# Mutating a minibinder against a bacterial peroxidase

The starting design is a 68-residue minibinder whose three helices lie against a mostly helical surface of its target, a bacterial peroxidase. All structures and binding changes here are computed predictions, not laboratory measurements.

Target sequence: MTDYRAADLPPRARAMLDFAIAITDDPHASTPERIDALRAAGLTDEDILNVVQVTGFFNYYNLMVEALGVDPEPDWPAR

Starting binder: NSEEEITEEKLEEMLELIKEFIKYFIENRGRVPLEVAVDFLHELGKVIGSVLSKEEIRLILLAIEENR

Predicted complex (target, then binder):
């Protein structure tokens, strides 16, 4: 049973992952409370922007490869 | 701080990185190694002054992938 939420992650990493997953499901999940949690974990506003960039990039990438029927390179997790 | 930290020079640098990534994506028919994606996102972050590590970026990508 490998679940990143159950892993012993540093608080900074946990905050970033929770946020990235939440806004992937719904961009409106970017609430002041979640932003405050990121700041409390030590992220700067620039870091928060970067988390959003990474998340948006990967959602764009996934849409493209899935719609085009492209198999990911072997070093990605198997899907 | 956020408005004034994105200078025209930084915007141009980000646009060049994005153009190089899109070129790579097209030339490789959408087949992008995880390491290439991580490197690109790390370079984008550095332009905006982010200190996210490549390992942190990788964790985000893997978490999103697993949660799909």
């Amino acid at each position: 049973m490998t679940d990143y939420r159950a892993a012993d992650l540093p608080p900074r990493a946990r905050a970033m992952l929770d946020f990235a997953i939440a806004i992937t499901d719904d961009p409106h999940a970017s609430t002041p409370e979640r932003i405050d949690a990121l700041r409390a974990a030590g992220l700067t506003d620039e870091d928060i922007l970067n988390v959003v960039q990474v998340t948006g990039f990967f959602n764009y990438y996934n849409l493209m490869v899935e719609a085009l029927g492209v198999d990911p390179e072997p070093d990605w997790p198997a899907r | 701080n956020s408005e004034e930290e994105i200078t025209e020079e930084k915007l141009e640098e980000m646009l060049e990185l994005i153009k190089e990534f899109i070129k790579y994506f097209i030339e490789n028919r959408g087949r992008v190694p995880l390491e290439v994606a991580v490197d690109f996102l790390h370079e984008l972050g550095k332009v905006i002054g982010s200190v996210l590590s490549k390992e942190e970026i990788r964790l985000i990508l893997l978490a999103i992938e697993e949660n799909r």

Binder helices 1 and 2 cover target Phe57 and its neighbours, while helix 3 runs past target Leu17, Val54 and Phe58. One connecting loop meets target Glu73 and Trp76, and the other reaches target Asp47 and Asn50. Mutated positions always belong to the binder.

## Met14→Gln + Val51→Thr

What happens when two nonpolar side chains turn polar? The candidate is predicted to bind better and becomes the running best.

On helix 1, methionine only grazes target Gln53, whereas glutamine hydrogen-bonds to it. In the loop before helix 3, threonine keeps valine's backbone bond to target Asp47 and adds hydrogen bonds to target Arg12 and Asp47. Either mutation could help by satisfying polar neighbours.

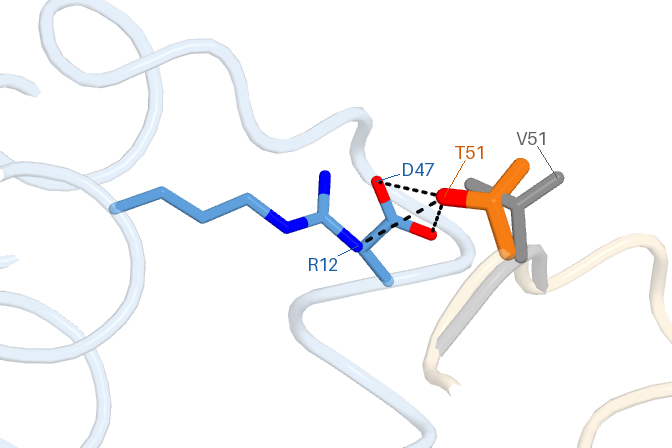
Val51→Thr, with the old side chain gray, the new one orange, and target Arg12 and Asp47 blue. Here and below, any dashes link polar atoms that lie close in one sampled model; the discussion ignores those that don't recur across predictions.

## Gln14→Tyr + Leu41→Phe + Leu62→Met

How do rings on helices 1 and 2 fare alongside methionine on helix 3? Predicted binding is worse, so the running best stands.

Tyrosine still bonds to target Gln53, and methionine still meets target Pro77. Position 41 loses its backbone bond to target Asn50, while binder Ile57 and Ile60 leave target Val54, suggesting that phenylalanine crowds this patch.

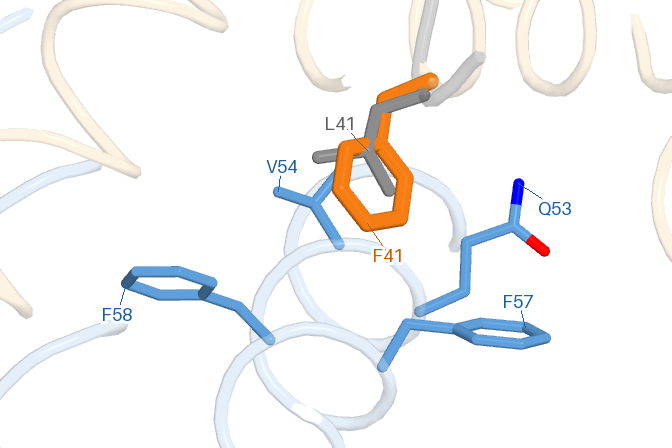
Leu41→Phe beside target Gln53, Val54, Phe57 and Phe58.

## Glu56→Arg + Leu59→Tyr + Glu65→Asp

What if helix 3 takes a charge reversal, a ring and a shorter acid? This candidate is predicted to bind far worse and is dropped.

It cannot be placed reliably, so its contacts are unknown. Binder Glu56 normally forms a salt bridge with target Arg12, making repulsion a plausible cause, though the other mutations may contribute.

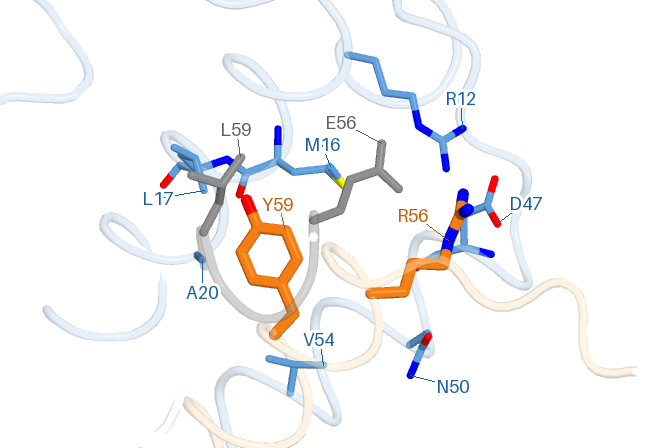
Glu56→Arg + Leu59→Tyr, laid onto the earlier design's pose, near target Arg12, Met16 and Leu17.

## Glu4→Phe + Leu61→Val

What comes of a ring near the N-terminus and a smaller residue on helix 3? Predicted binding is about the same, and the pair is set aside.

Phenylalanine reaches target Glu46 and Leu49, where glutamate has no lasting partner. Valine gives up target Val54 but retains target Phe58 and Trp76.

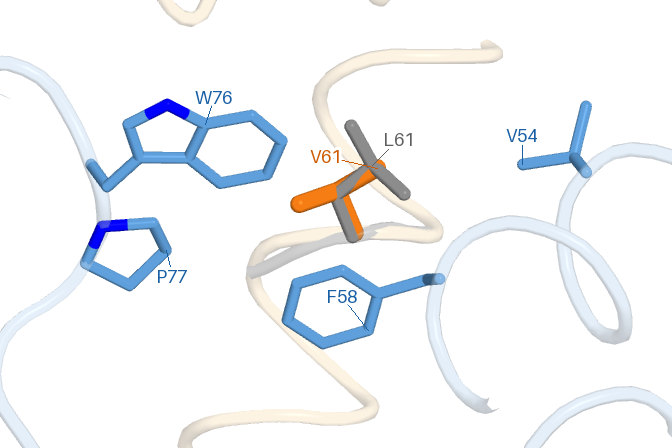
Leu61→Val among target Val54, Phe58, Trp76 and Pro77.

## Glu4→Phe + Ala37→Leu + Glu65→Arg

And if that ring comes with leucine on helix 2 and arginine on helix 3? The result is predicted to bind better, and all three mutations carry forward.

Leucine reaches target Phe58 and Tyr61, which alanine does not. Like the glutamate it replaces, arginine lies against target Phe58 and Arg79, but it adds target Trp76 and bonds to the backbone of target Pro77. Fuller coverage of the aromatic surface may explain the gain, though no mutation is isolated.

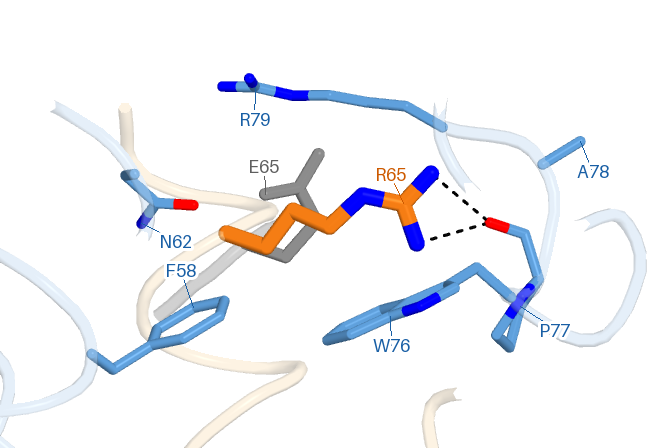
Glu65→Arg with target Phe58, Trp76, Pro77 and Arg79.

## Phe21→Leu + Ile57→Val + Glu66→Trp

Where does trimming side chains on helices 1 and 3, while adding tryptophan, lead? To a candidate predicted to bind worse, which is discarded.

The smaller residues still meet target Phe57 and Val54, respectively, and tryptophan only brushes target Arg79. Binder Phe40, Leu52 and Leu62 lose contacts, so the packing may loosen more widely.

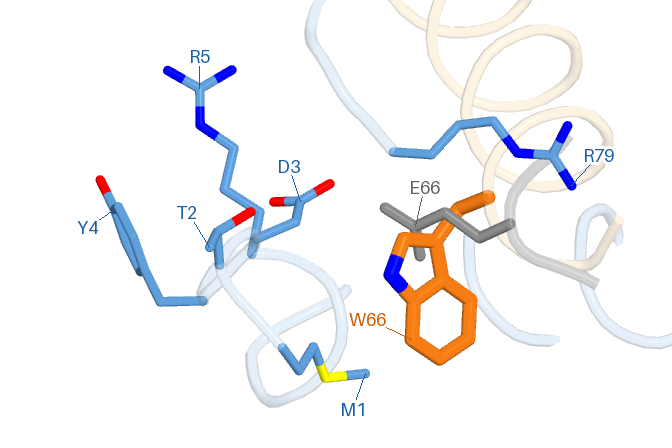
Glu66→Trp near target Met1, Thr2 and Arg79.

## Glu35→His + Leu37→Met

How does helix 2 respond to histidine and methionine? Modelled binding hardly moves, and neither is kept.

Histidine hydrogen-bonds to target Asp75, which glutamate only skims. Methionine holds target Tyr61 but loses leucine's contacts with target Phe58 and Trp76. The effects may cancel, or both may be small.

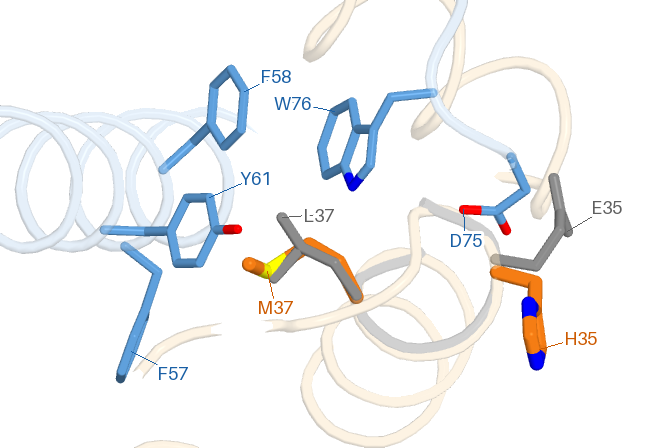
Glu35→His + Leu37→Met beside target Phe58, Tyr61, Asp75 and Trp76.

## Leu59→Met + Asn67→Val

What do methionine and valine do along helix 3? They leave predicted binding about level, and the running best stays.

Position 59 still rests on target Leu17, and position 67 on target Ile21. Nearby packing shifts, with binder Ala63 moving from the first of these partners to the second.

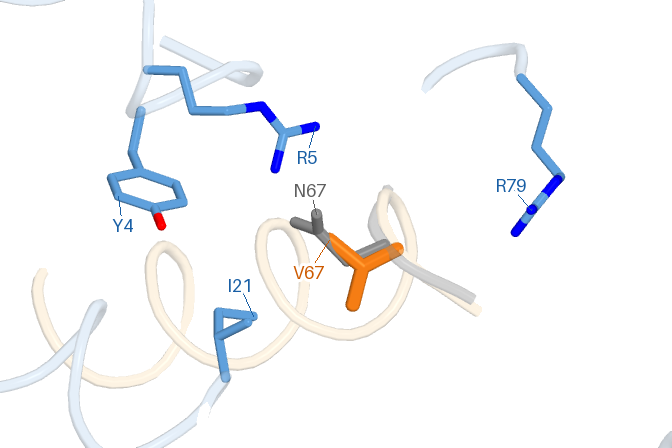
Asn67→Val near target Tyr4, Arg5, Ile21 and Arg79.

## Leu61→Val + Arg68→Gln

What if valine on helix 3 is paired with a neutral last side chain? This candidate is predicted to bind better and takes over as the running best.

Valine keeps target Phe58 and adds target Trp76. Glutamine trades arginine's contact with target Asn62 and salt bridge to target Glu66 for a hydrogen bond to target Asn59. Since valine appears earlier in a pair with little effect, glutamine is a tempting explanation, but the background has changed too.

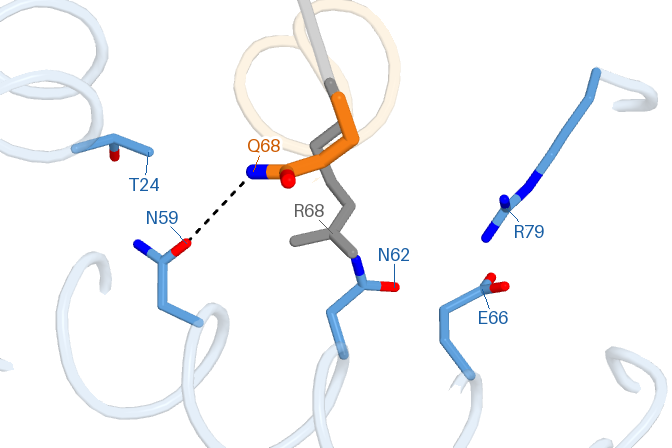
Arg68→Gln with target Asn59, Asn62, Glu66 and Arg79.

## Glu66→Leu + Asn67→Ser

How do leucine and serine suit the end of helix 3? The prediction is essentially unchanged, so neither carries forward.

Leucine settles against target Met1, which glutamate scarcely reaches. Serine stays on target Ile21 but lacks asparagine's hydrogen bond to target Asp25.

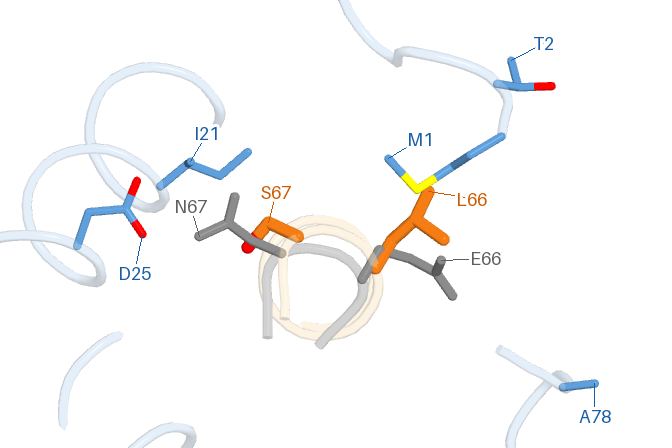
Glu66→Leu + Asn67→Ser near target Met1, Thr2, Ile21 and Asp25.

## Ser50→Ala + Val61→Met + Ile64→Thr

What follows when a loop loses a hydroxyl and helix 3 takes methionine and threonine? Binding is predicted to be worse, and the candidate is dropped.

Alanine cannot make serine's hydrogen bonds to target Asp47 and Asn50. Threonine keeps target Ala20 but loses isoleucine's hold on target Thr55 and Phe58. Methionine retains valine's partners, so the other two mutations seem likelier causes.

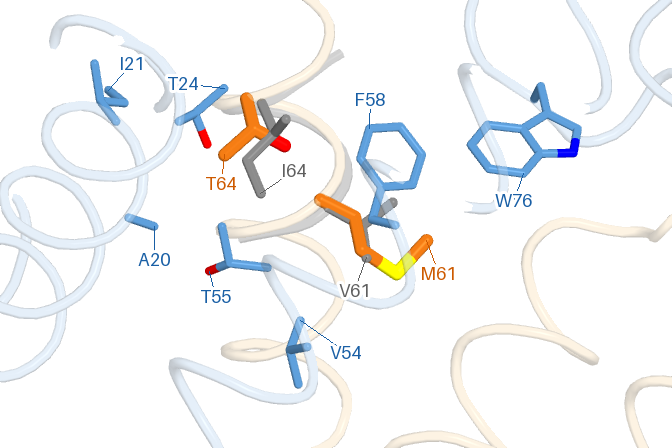
Val61→Met + Ile64→Thr among target Ala20, Thr55, Phe58 and Trp76.

## Val61→Ser + Leu62→Met

What about serine and methionine midway along helix 3? The pair is predicted to bind worse and is not kept.

Both positions lose target Trp76, although serine still meets target Phe58 and methionine target Pro77. The broad tryptophan ring probably benefits from the nonpolar cover that valine and leucine provide.

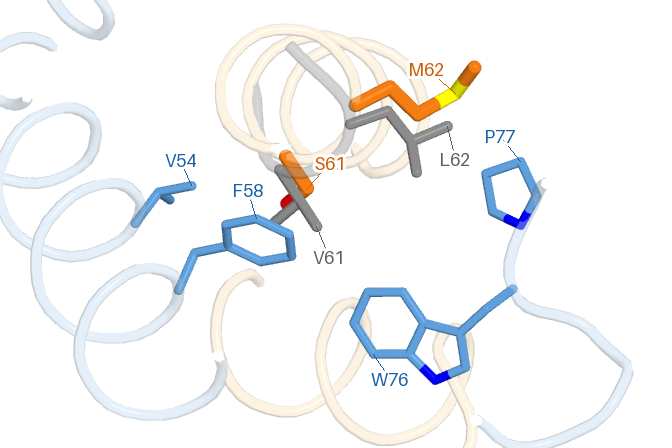
Val61→Ser + Leu62→Met beside target Phe58, Trp76 and Pro77.

## Phe4→Trp + Gln14→Ile + Ile57→Leu

How does a larger N-terminal ring combine with branched replacements on helices 1 and 3? Predicted binding is far worse, leaving the running best in place.

Isoleucine forfeits glutamine's bond to target Gln53. Tryptophan keeps target Leu49 but loses target Glu46, while leucine stays on target Val54. Helix 2 also loses contacts with target Tyr61 and Asp75, so the disturbance may spread beyond the mutated sites.

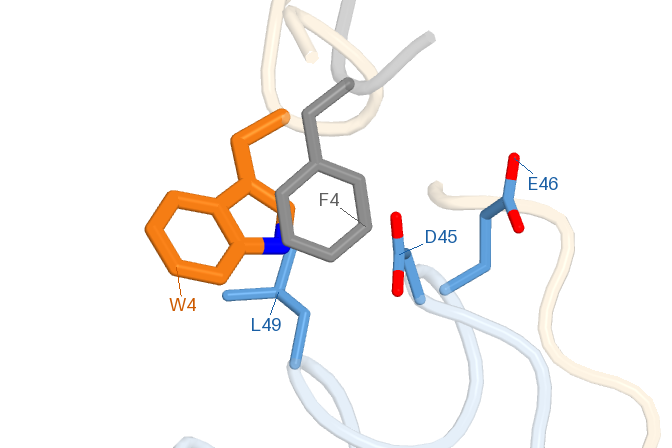
Phe4→Trp near target Asp45, Glu46 and Leu49.

## Ile57→Ser + Leu59→Lys

What happens if two greasy residues on helix 3 become hydrophilic? The candidate is predicted to bind about as well, and is set aside.

Their packing against target Val54 and Leu17 fades to glancing contact. Binder Ile60 still covers both, which may explain the tolerance.

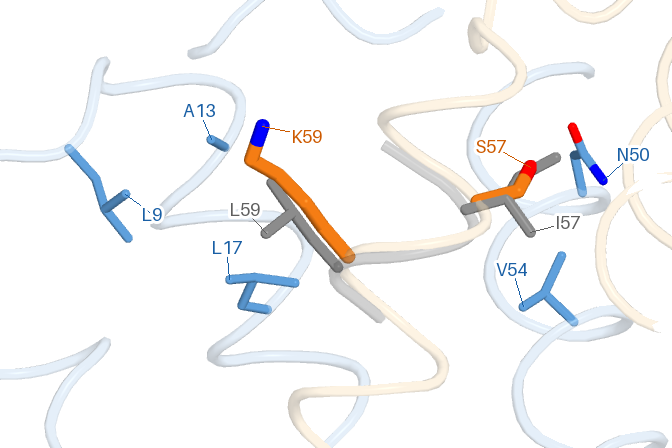
Ile57→Ser + Leu59→Lys with target Ala13, Leu17, Asn50 and Val54.

## Gly30→Pro + Glu35→Leu

What does proline in the loop after helix 1 do, together with leucine on helix 2? Expected binding stays similar, and neither is adopted.

Proline, like glycine, only skirts target Val65 and Val70. Leucine preserves the bond to target Asp75, which uses the binder's backbone and so needs no polar side chain.

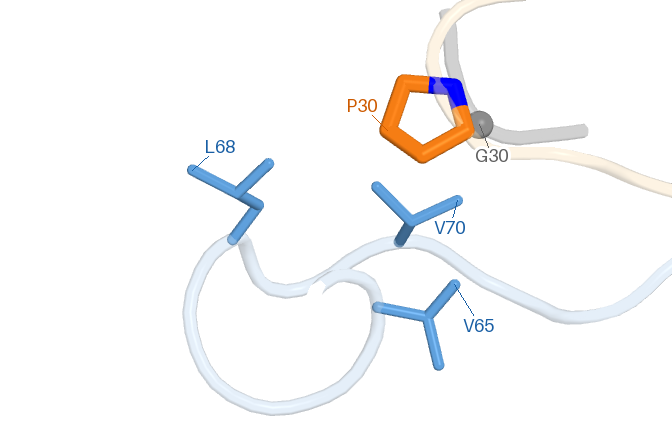
Gly30→Pro near target Val65, Leu68 and Val70.

## Phe40→Leu + Ile64→His

What if helix 2 gives up a ring and helix 3 acquires one? This candidate is predicted to bind far worse and is discarded.

Leucine still meets target Phe57. Histidine keeps isoleucine's partners, adds target Ile21, and hydrogen-bonds to target Thr24 and the backbone of target Ala20. These contacts do not explain the drop. Burying a polar ring may be costly, and neighbouring binder Ala63 and Asn67 do lose contacts.

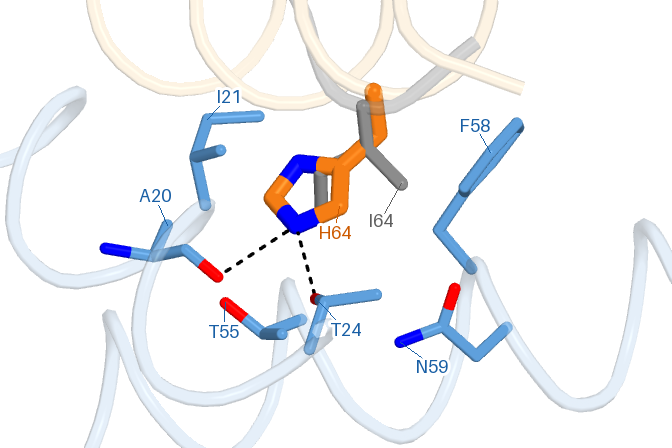
Ile64→His among target Ala20, Ile21, Thr24, Thr55 and Phe58.

## The final design and what the target wants

The overall best carries Glu4→Phe + Met14→Gln + Ala37→Leu + Val51→Thr + Leu61→Val + Glu65→Arg + Arg68→Gln. It is predicted to bind far better than the start, with a confidently modelled interface.

Final binder: NSEFEITEEKLEEQLELIKEFIKYFIENRGRVPLEVLVDFLHELGKVIGSTLSKEEIRLIVLAIRENQ

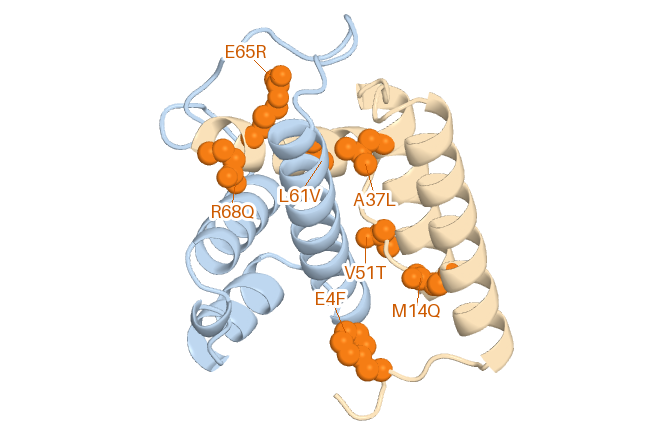
The final complex, with the target pale blue, the binder pale orange and the mutated side chains as orange spheres.

The predictions favor nonpolar cover over target Phe57, Phe58, Tyr61 and Trp76. Binder Phe21, Phe25 and Phe40 supply rings, and binder Leu34, Leu37, Leu41, Val61, Leu62 and Ile64 supply branched side chains. Binder Arg65 combines packing with hydrogen bonding, while binder Phe4 extends the cover to target Leu49.

Around this core, they favor matched polar partners: binder Gln14 for target Gln53, binder Ser50 and Thr51 for target Asp47, binder Glu56 for target Arg12, and binder Gln68 for target Asn59. Binder positions 30, 35, 57, 59, 66 and 67 tolerate at least some substitutions.

Because the mutations come in groups, the warnings are inferences. The predictions argue against polar residues at binder positions 61 and 64, a ring at 41, a positive charge at 56, and losing the hydrogen bonds at 14 and 50.